The starting design is an 89-residue minibinder that lays its third and fourth helices across the strands and loops of a DUF2691 family protein from Bacilli. All complexes described here are predicted structures, and effects on binding are inferred from computed assessments of their interfaces rather than measured.

Target sequence: MKRGITFNIPNEFGRFAADILQPFPISPYTWFIGDGEAYIEFKEDTDTDLFPQNQRIIQGQELRQRLEGNPYYMIFAELKAFPGGMVTEINTYEEYLESSCELVLLIADCSYVTLYCKDPVMLEALYQQAVQCGFHRVDYVTDENDARTGLSVW

Starting binder: NEEEKEKEVEERIEKLEEIYDEFDDMSLDEMEEALEEFLDSMPDDPLHYKIKKIAKRLLKSARESSNKGQNGRVLMKRFLRVYIKLLKV

Folding the sequences together gives this model.
């Protein structure tokens, strides 16, 4: 059974999280923001951070504005989409399945993307979007090949 | 000039790859020391600040992971690969 997709994004500034999520409606959801390192530019102060400091929940309207705004460089990102405004803690795939979370986006080590989505029609749209963007090594994550033990970038 | 700057970046990448290959022969403490020494040798710039921030998070995570049975050495190897990618941006 298909759980998600994996692929690589280029090692450069861009709007890759917005590109990845183009078929998925960002604004209606409340989002969990995990540990992240993403920057609009490399400066010492926090005004250049893509994600707000010390904030683990962001409304979809604000997240969309940030992801579609200035280009950014992604080192780490953990984004988890919840309908209805109720965010819960999710650390494993089983917890994700049992929760109301509909999508998990993980970006690790500047390049490596894992994206889970419960709706199979949306998952296929996300796969085709990744191919259309020219991202490399676009593959499905399945019940058989998923070796991941935790839903984090570490 | 631009050609000299590119050569300096390439030399730093080669040095980092040498350190990476040596990590299998180091303790976690020796890896941390090697990393700090290399970072201290870097020129001051905004990228260096970001790299130090990331390195501190990885060192903290490595200590916590070692206390819980996870492999902090893997986390340090990931940091070095991230650093090489940052130099190429």
């Amino acid at each position: 059974m298909k759980r998600g997709i994996t692929f690589n994004i280029p090692n450069e500034f861009g709007r890759f999280a917005a590109d990845i999520l183009q078929p998925f409606p960002i604004s209606p959801y409340t989002w969990f923001i995990g540990d992240g390192e993403a920057y609009i530019e490399f400066k010492e102060d926090t005004d250049t951070d893509l994600f707000p400091q010390n904030q683990r929940i962001i409304q979809g309207q604000e997240l969309r504005q940030r992801l579609e705004g200035n280009p950014y460089y992604m080192i780490f990102a953990e984004l988890k989409a919840f309908p209805g405004g109720m965010v819960t803690e999710i650390n494993t795939y089983e917890e994700y399945l049992e929760s109301s979370c509909e999508l998990v986006l993980l970006i690790a080590d500047c390049s490596y993307v894992t994206l889970y989505c419960k709706d199979p029609v949306m998952l296929e749209a996300l796969y085709q979007q990744a191919v259309q963007c020219g991202f490399h090594r676009v593959d499905y994550v399945t019940d058989e090949n998923d070796a991941r033990t935790g839903l984090s970038v570490w | 000039n631009e050609e000299e700057k590119e050569k300096e970046v390439e030399e730093r990448i080669e040095k980092l790859e040498e350190i990476y290959d040596e990590f299998d022969d180091m303790s976690l403490d020796e890896m941390e020391e090697a990393l700090e020494e290399f970072l201290d040798s870097m020129p001051d710039d905004p990228l260096h600040y970001k790299i130090k921030k990331i390195a501190k998070r990885l060192l903290k995570s490595a200590r916590e992971s070692s206390n819980k049975g996870q492999n902090g050495r893997v986390l340090m190897k990931r940091f070095l690969r991230v650093y090489i990618k940052l130099l190429k941006v």

On helix 3, binder Lys50 and Arg57 form salt bridges with target Asp49 and Glu37, respectively. On helix 4, binder Arg78 pairs with target Asp109, Lys85 hydrogen-bonds around Asn11, and Val82 and Leu86 supply nonpolar packing. This design is the first baseline, and each candidate is built from the baseline current at the time. All mutations are in the binder.

The first candidate is K50Q/K85A/L86A. Lys50 touches target Tyr39, Phe42, Lys43 and Asp49, Lys85 bonds to target Asn11, Asp109 and Ser111, and Leu86 rests on target Tyr73 and Ile75. Benchmarked against the baseline, the variant ranks far lower for predicted binding. No reliable placement emerges, perhaps because both helices lose anchors at once.

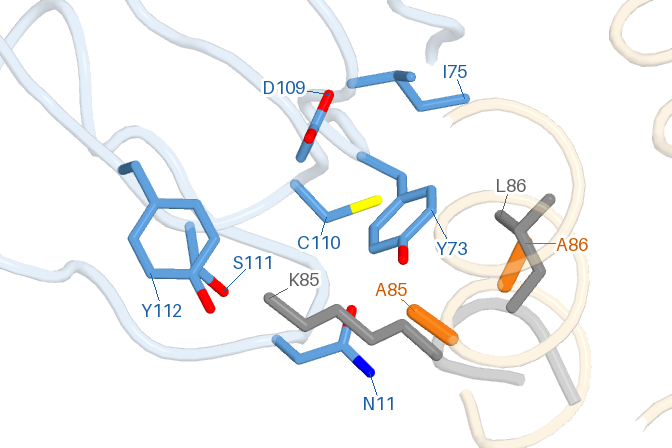
K85A and L86A near target Asn11, Tyr73 and Ile75, with old side chains gray, new ones orange and target residues blue. These views use one predicted model apiece and draw its polar contacts as dashes; a bond that most other predictions lack is treated as absent in the text.

Y49L/R57E/V82A/K85Q alters Tyr49, which lies against target Glu44, and Val82, which lies against target Asp109 and Cys110, along with the Arg57 salt bridge and the Lys85 hydrogen bonds. With these mutations, the modelled association seems to deteriorate sharply. The binder's position becomes uncertain. An acid facing target Glu37 is one plausible cause among several.

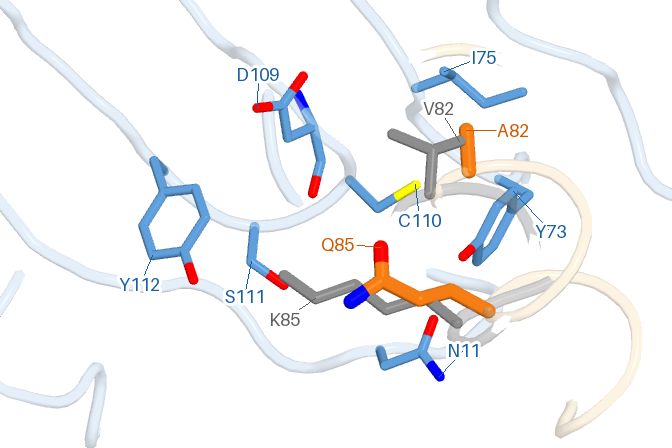
K85Q and V82A near target Asn11, Asp109 and Cys110.

R78T/V82T/L86A changes Val82, Leu86 and Arg78, which reaches the backbone of target Val153 and Trp154 as well as Asp109. Basically, the set pushes predicted binding far downward. The model cannot dock it convincingly, probably because helix 4 loses both charge and nonpolar surface.

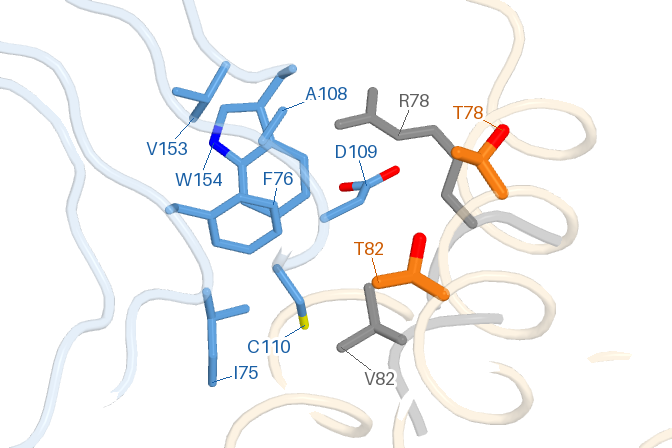
R78T and V82T near target Asp109 and Trp154, with the variant laid onto the earlier pose.

P46E/V82Y/L86Y replaces Pro46, which grazes target Phe42 and Lys43, and the same two packing residues on helix 4. The variant's predicted grip is far looser than before. The binder sits differently, with both tyrosines on target Trp154, Tyr82 also near Glu37 and Phe76, and Glu46 making no lasting contact. The rings may be too large for the original seat.

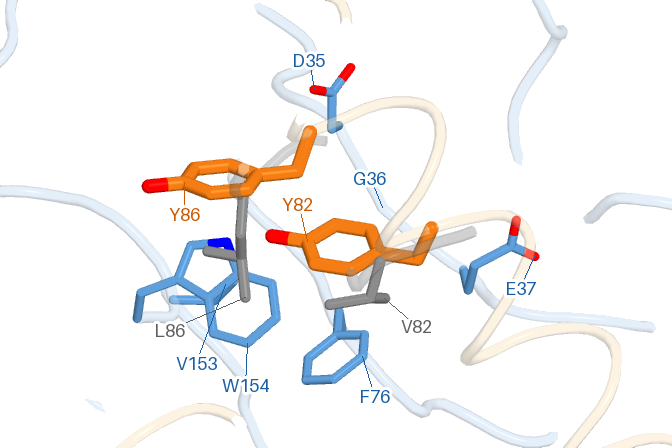
V82Y and L86Y near target Glu37, Phe76 and Trp154, with the old binder laid onto the new pose.

E22K/L75I/V82T/K85R combines Glu22, away from the interface, and Leu75, which brushes target Trp154, with Val82 and Lys85 beside target Cys110. Against the baseline, it ranks far lower for computed binding. No dependable pose is found. A polar threonine may suit position 82 poorly, but its effect is not isolated.

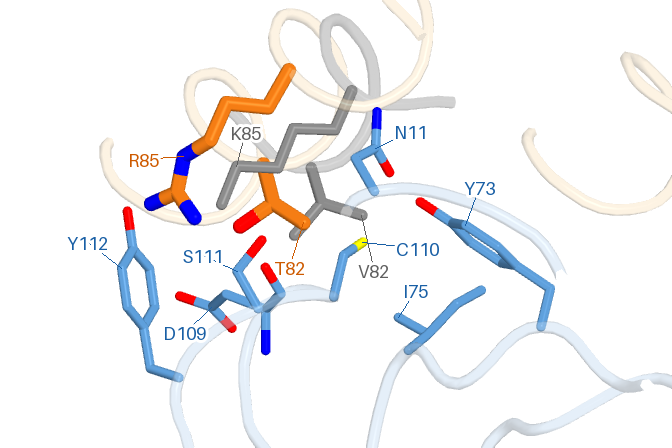
K85R and V82T near target Asn11 and Cys110, with the variant laid onto the earlier pose.

Y49L alone replaces the ring lying against target Glu44. The predicted association seems to improve, and this candidate becomes the baseline. Leu49 still touches Glu44, while binder Ser61 gains a hydrogen bond to the target Trp154 backbone and binder Arg81 engages target Asp109 and Tyr112. These distant gains suggest a small shift in seating, which the local contact does not explain.

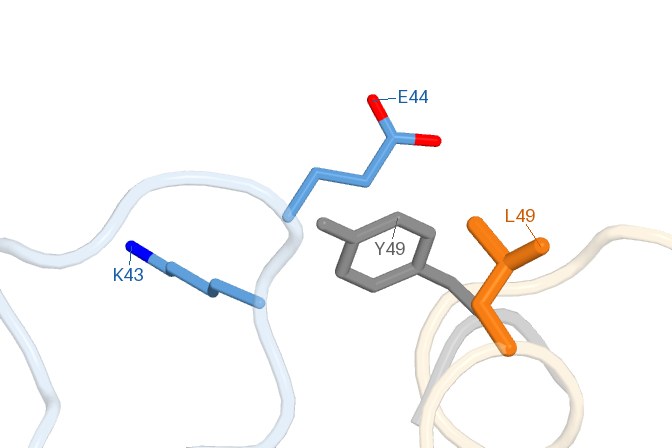
Y49L beside target Lys43 and Glu44.

P46L/L49V/K85E changes Pro46, now against target Lys43 and Glu44, Leu49 on Glu44, and Lys85, bonded to target Asn11 and Ser111. The combination drives expected binding steeply downward. Leu46 and Val49 keep their partners and Glu85 holds Asn11, but the Ser111 bond disappears, as do the binder's Ser61 bond and Arg81 salt bridge. An acid near target Asp109 is a likely liability.

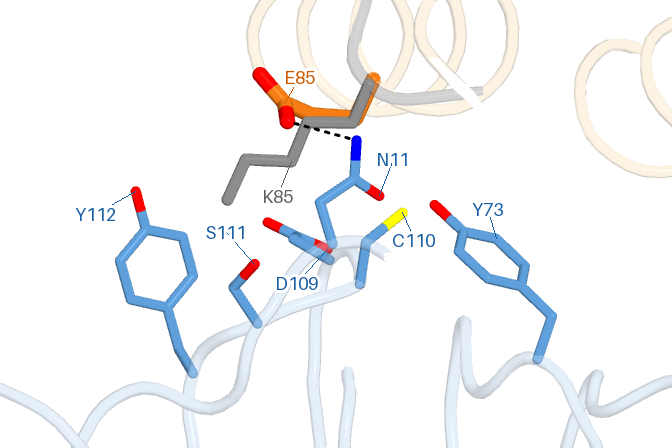
K85E near target Asn11, Asp109 and Ser111.

K50R/K88P/V89A alters Lys50, on target Tyr39 and Lys43, Lys88, which skims target Asn11, and Val89, on target Phe13 and Tyr73. The modelled grip is looser than before. In a different pose, Arg50 pairs with target Asp109, and neither Pro88 nor Ala89 keeps a stable contact. Proline may disturb the helix end, while alanine offers little to pack.

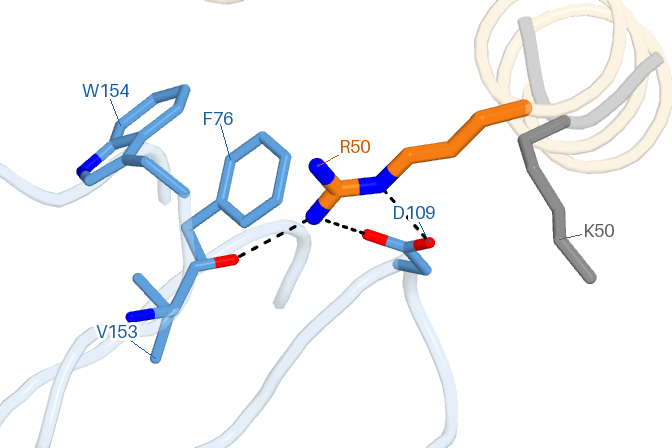
K50R near target Asp109 and Val153, with the old binder laid onto the new pose.

F38L/V82I/L86I changes Phe38, off the interface in helix 2, Val82, on target Asp109 and Cys110, and Leu86, on target Phe42, Tyr73 and Ile75. Benchmarked against the baseline, it ranks higher for predicted binding, and all three mutations are carried forward. Ile82 reaches target Phe76, Ile86 keeps the same partners, and Leu38 stays clear of the target. Isoleucine's extra carbon may fill the space at position 82 better, though no single mutation can be credited.

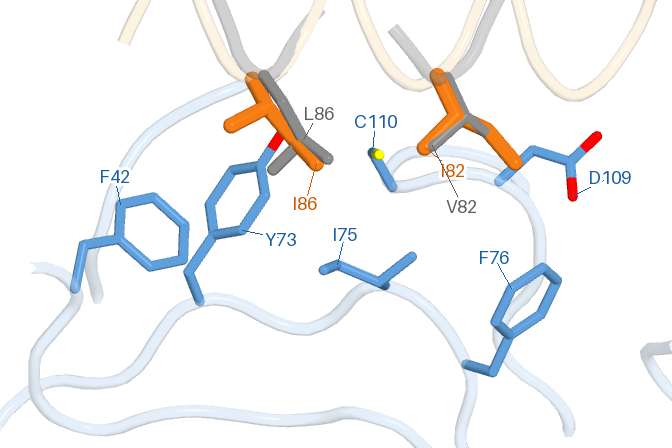
V82I and L86I against target Phe42, Tyr73, Ile75 and Phe76.

L58K/R78W/I82L replaces Leu58, on target Trp154, Arg78, bound to target Asp109 and Val153, and Ile82, on target Phe76 and Asp109. The computed association seems to deteriorate. Lys58 adds a bond to the Trp154 backbone, but Leu82 leaves Phe76, and Trp78 only packs and hydrogen-bonds with Asp109. Losing that salt bridge and the Val153 bond probably outweighs the gain.

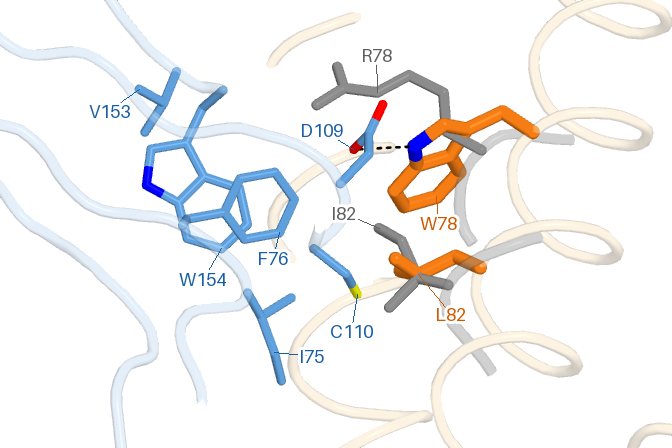
R78W and I82L near target Phe76, Asp109 and Val153.

K53R swaps a helix 3 lysine that pairs with target Glu37. Basically, it moves predicted binding nowhere, and the baseline stands. Arg53 keeps the salt bridge and adds a hydrogen bond to target Tyr39, so either basic residue appears to serve.

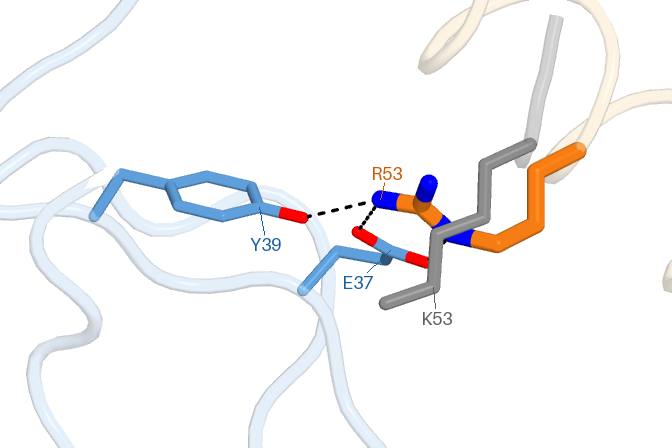
K53R beside target Glu37 and Tyr39.

L49Y/L58A/S61K/V89L changes Leu49, now without a regular partner, Leu58 and Ser61, respectively on and barely at target Trp154, and Val89, on target Asn11, Phe13 and Tyr73. The predicted grip is tighter than before, making this the baseline. Tyr49 regains target Glu44, Ala58 and Lys61 both meet Trp154, and Leu89 trades Phe13 for Glu12 and Phe42. Binder Lys50 also bonds to target Lys43, Asp45 and Asp49. Better packing at both ends of the site may contribute, and the return of tyrosine suggests that leucine's earlier advantage depends on context.

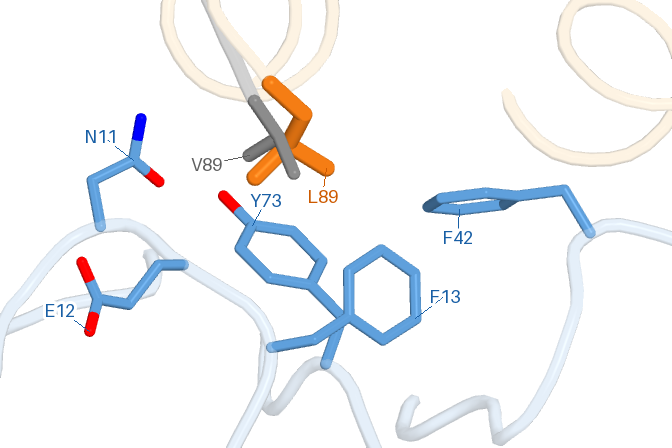
V89L among target Asn11, Glu12, Phe13, Phe42 and Tyr73.

I82L alone changes the residue set among target Ile75, Phe76, Asp109 and Cys110. It ranks about equally with the baseline for modelled binding and is not adopted. Leu82 keeps all these partners except Cys110, suggesting that size and nonpolar character matter more here than branching.

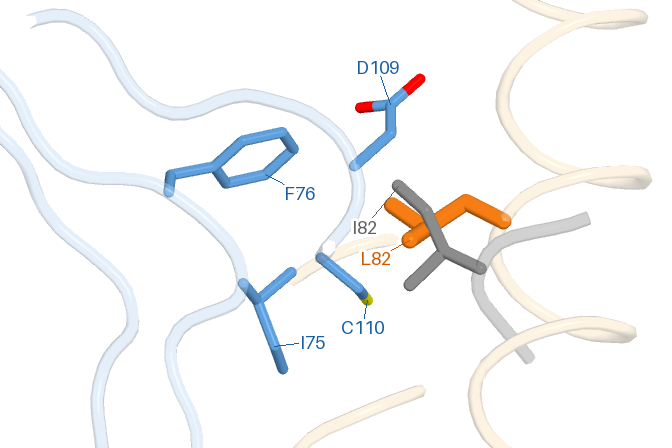
I82L among target Ile75, Phe76, Asp109 and Cys110.

Y49F removes the hydroxyl from the ring on target Glu44. The predicted association seems to hold, and the baseline is unchanged. Phe49 packs against the same residue, so the hydroxyl appears dispensable.

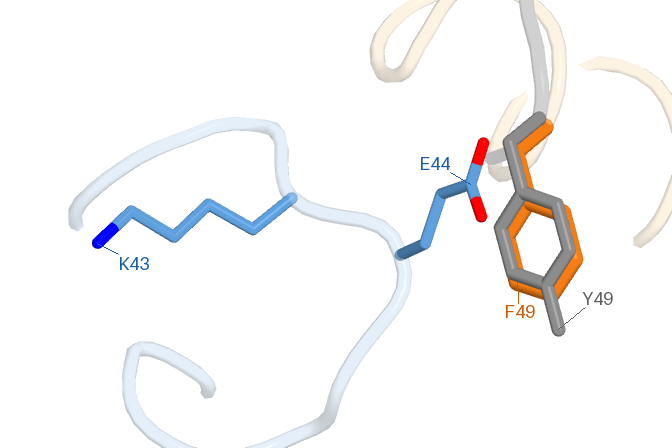
Y49F beside target Lys43 and Glu44.

P46I/K50E/K61R/K85R alters Pro46 on target Lys43, Lys61 on target Trp154, and the lysines bonded to target Asp49 and Ser111. Together they push computed binding far downward. Ile46 adds target Phe42, Arg61 pairs with target Asp35, and Arg85 bonds to target Tyr112 instead of Ser111. Glu50 loses the salt bridge and backbone bonds and lies near target Glu37, making charge reversal the likeliest cause.

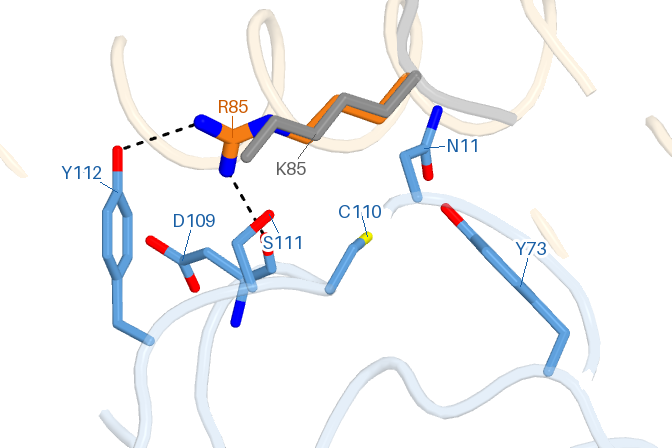
K85R near target Asn11, Ser111 and Tyr112.

P46D/I82F/L89M changes Pro46 on target Lys43, Ile82 in its four-residue pocket, and Leu89 on target Asn11, Glu12, Phe42 and Tyr73. The expected grip is much looser than before. Asp46 falls out of contact, Met89 loses Phe42, and Phe82 gives up target Phe76 and Asp109 while reaching Tyr73. As with tyrosine, a ring may fit position 82 poorly.

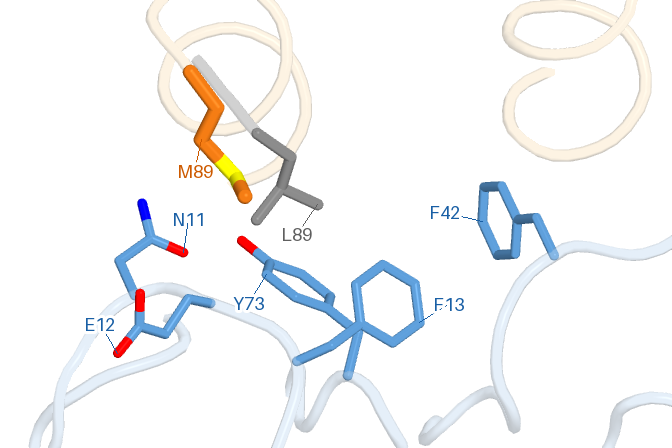
L89M near target Asn11, Glu12, Phe42 and Tyr73.

Y49F/I54R/L89Y changes Tyr49 on target Glu44, Ile54 on target Glu37, and the terminal Leu89 beside target Phe42 and Tyr73. Against the baseline, it ranks far lower for predicted binding. Arg54 forms a salt bridge with Glu37 and Tyr89 trades target Glu12 for Phe13, while binder Pro46, Lys50 and Ala58 each lose packing. Since Y49F alone is neutral, the bulk of Arg54 or Tyr89 may be unsettling helix 3.

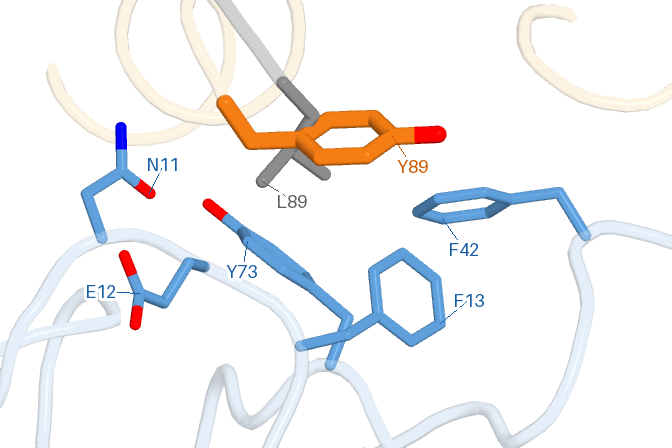
L89Y near target Asn11, Phe13, Phe42 and Tyr73.

P46S/L47F/K61E replaces residues lying on target Lys43, Phe42 and Trp154, respectively. The modelled association seems to hold, so the baseline stays. Ser46 bonds to the target Glu44 backbone, while Phe47 and Glu61 keep their partners. Binder Lys50 loses its backbone bonds but Lys53 pairs with target Glu37, and these changes may offset one another.

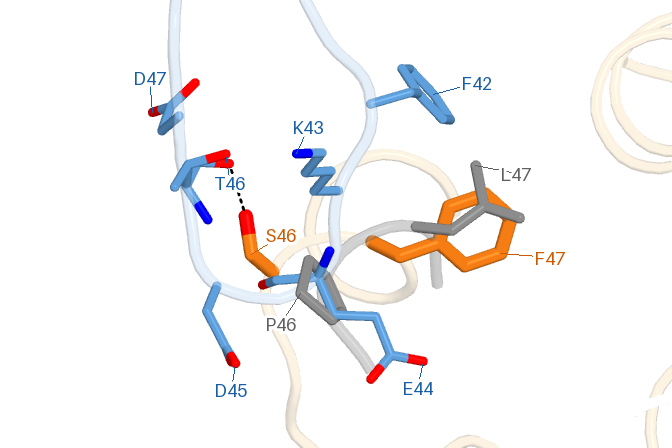
P46S and L47F beside target Phe42, Lys43 and Glu44.

The best design overall carries F38L/L58A/S61K/V82I/L86I/V89L, with Tyr49 restored. Its interface is confidently modelled, and it ranks far above the starting design for predicted binding.

Final binder: NEEEKEKEVEERIEKLEEIYDEFDDMSLDEMEEALEELLDSMPDDPLHYKIKKIAKRALKKARESSNKGQNGRVLMKRFLRIYIKILKL

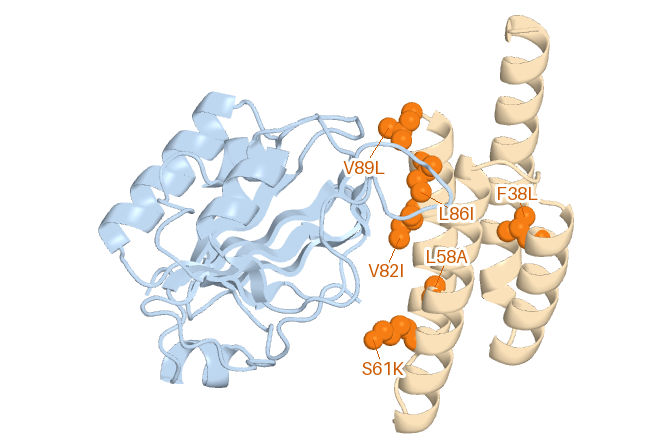
The whole final complex, with the target pale blue, the binder pale orange and side chains that differ from the start as orange spheres.

For this target, the predictions favor medium-sized aliphatic residues surrounded by basic ones. Binder position 82 suits isoleucine or leucine against target Ile75, Phe76 and Asp109, while binder Ile86 and Leu89 cover target Phe42 and Tyr73. Binder Lys50, Arg57 and Arg78 meet the target acids Asp49, Asp35, Glu37 and Asp109, and binder Lys85 bonds to target Asn11, Asp109 and Ser111. Binder positions 47, 49, 53 and 61 are more tolerant, with position 61 touching target Trp154 whatever its charge.

The predictions disfavor acids at binder positions 50, 57 and 85, loss of Arg78, small or aromatic residues at 82, 86 and 89, and arginine at 54. These warnings come from candidates with several mutations, so each is an inference about a position rather than an isolated effect.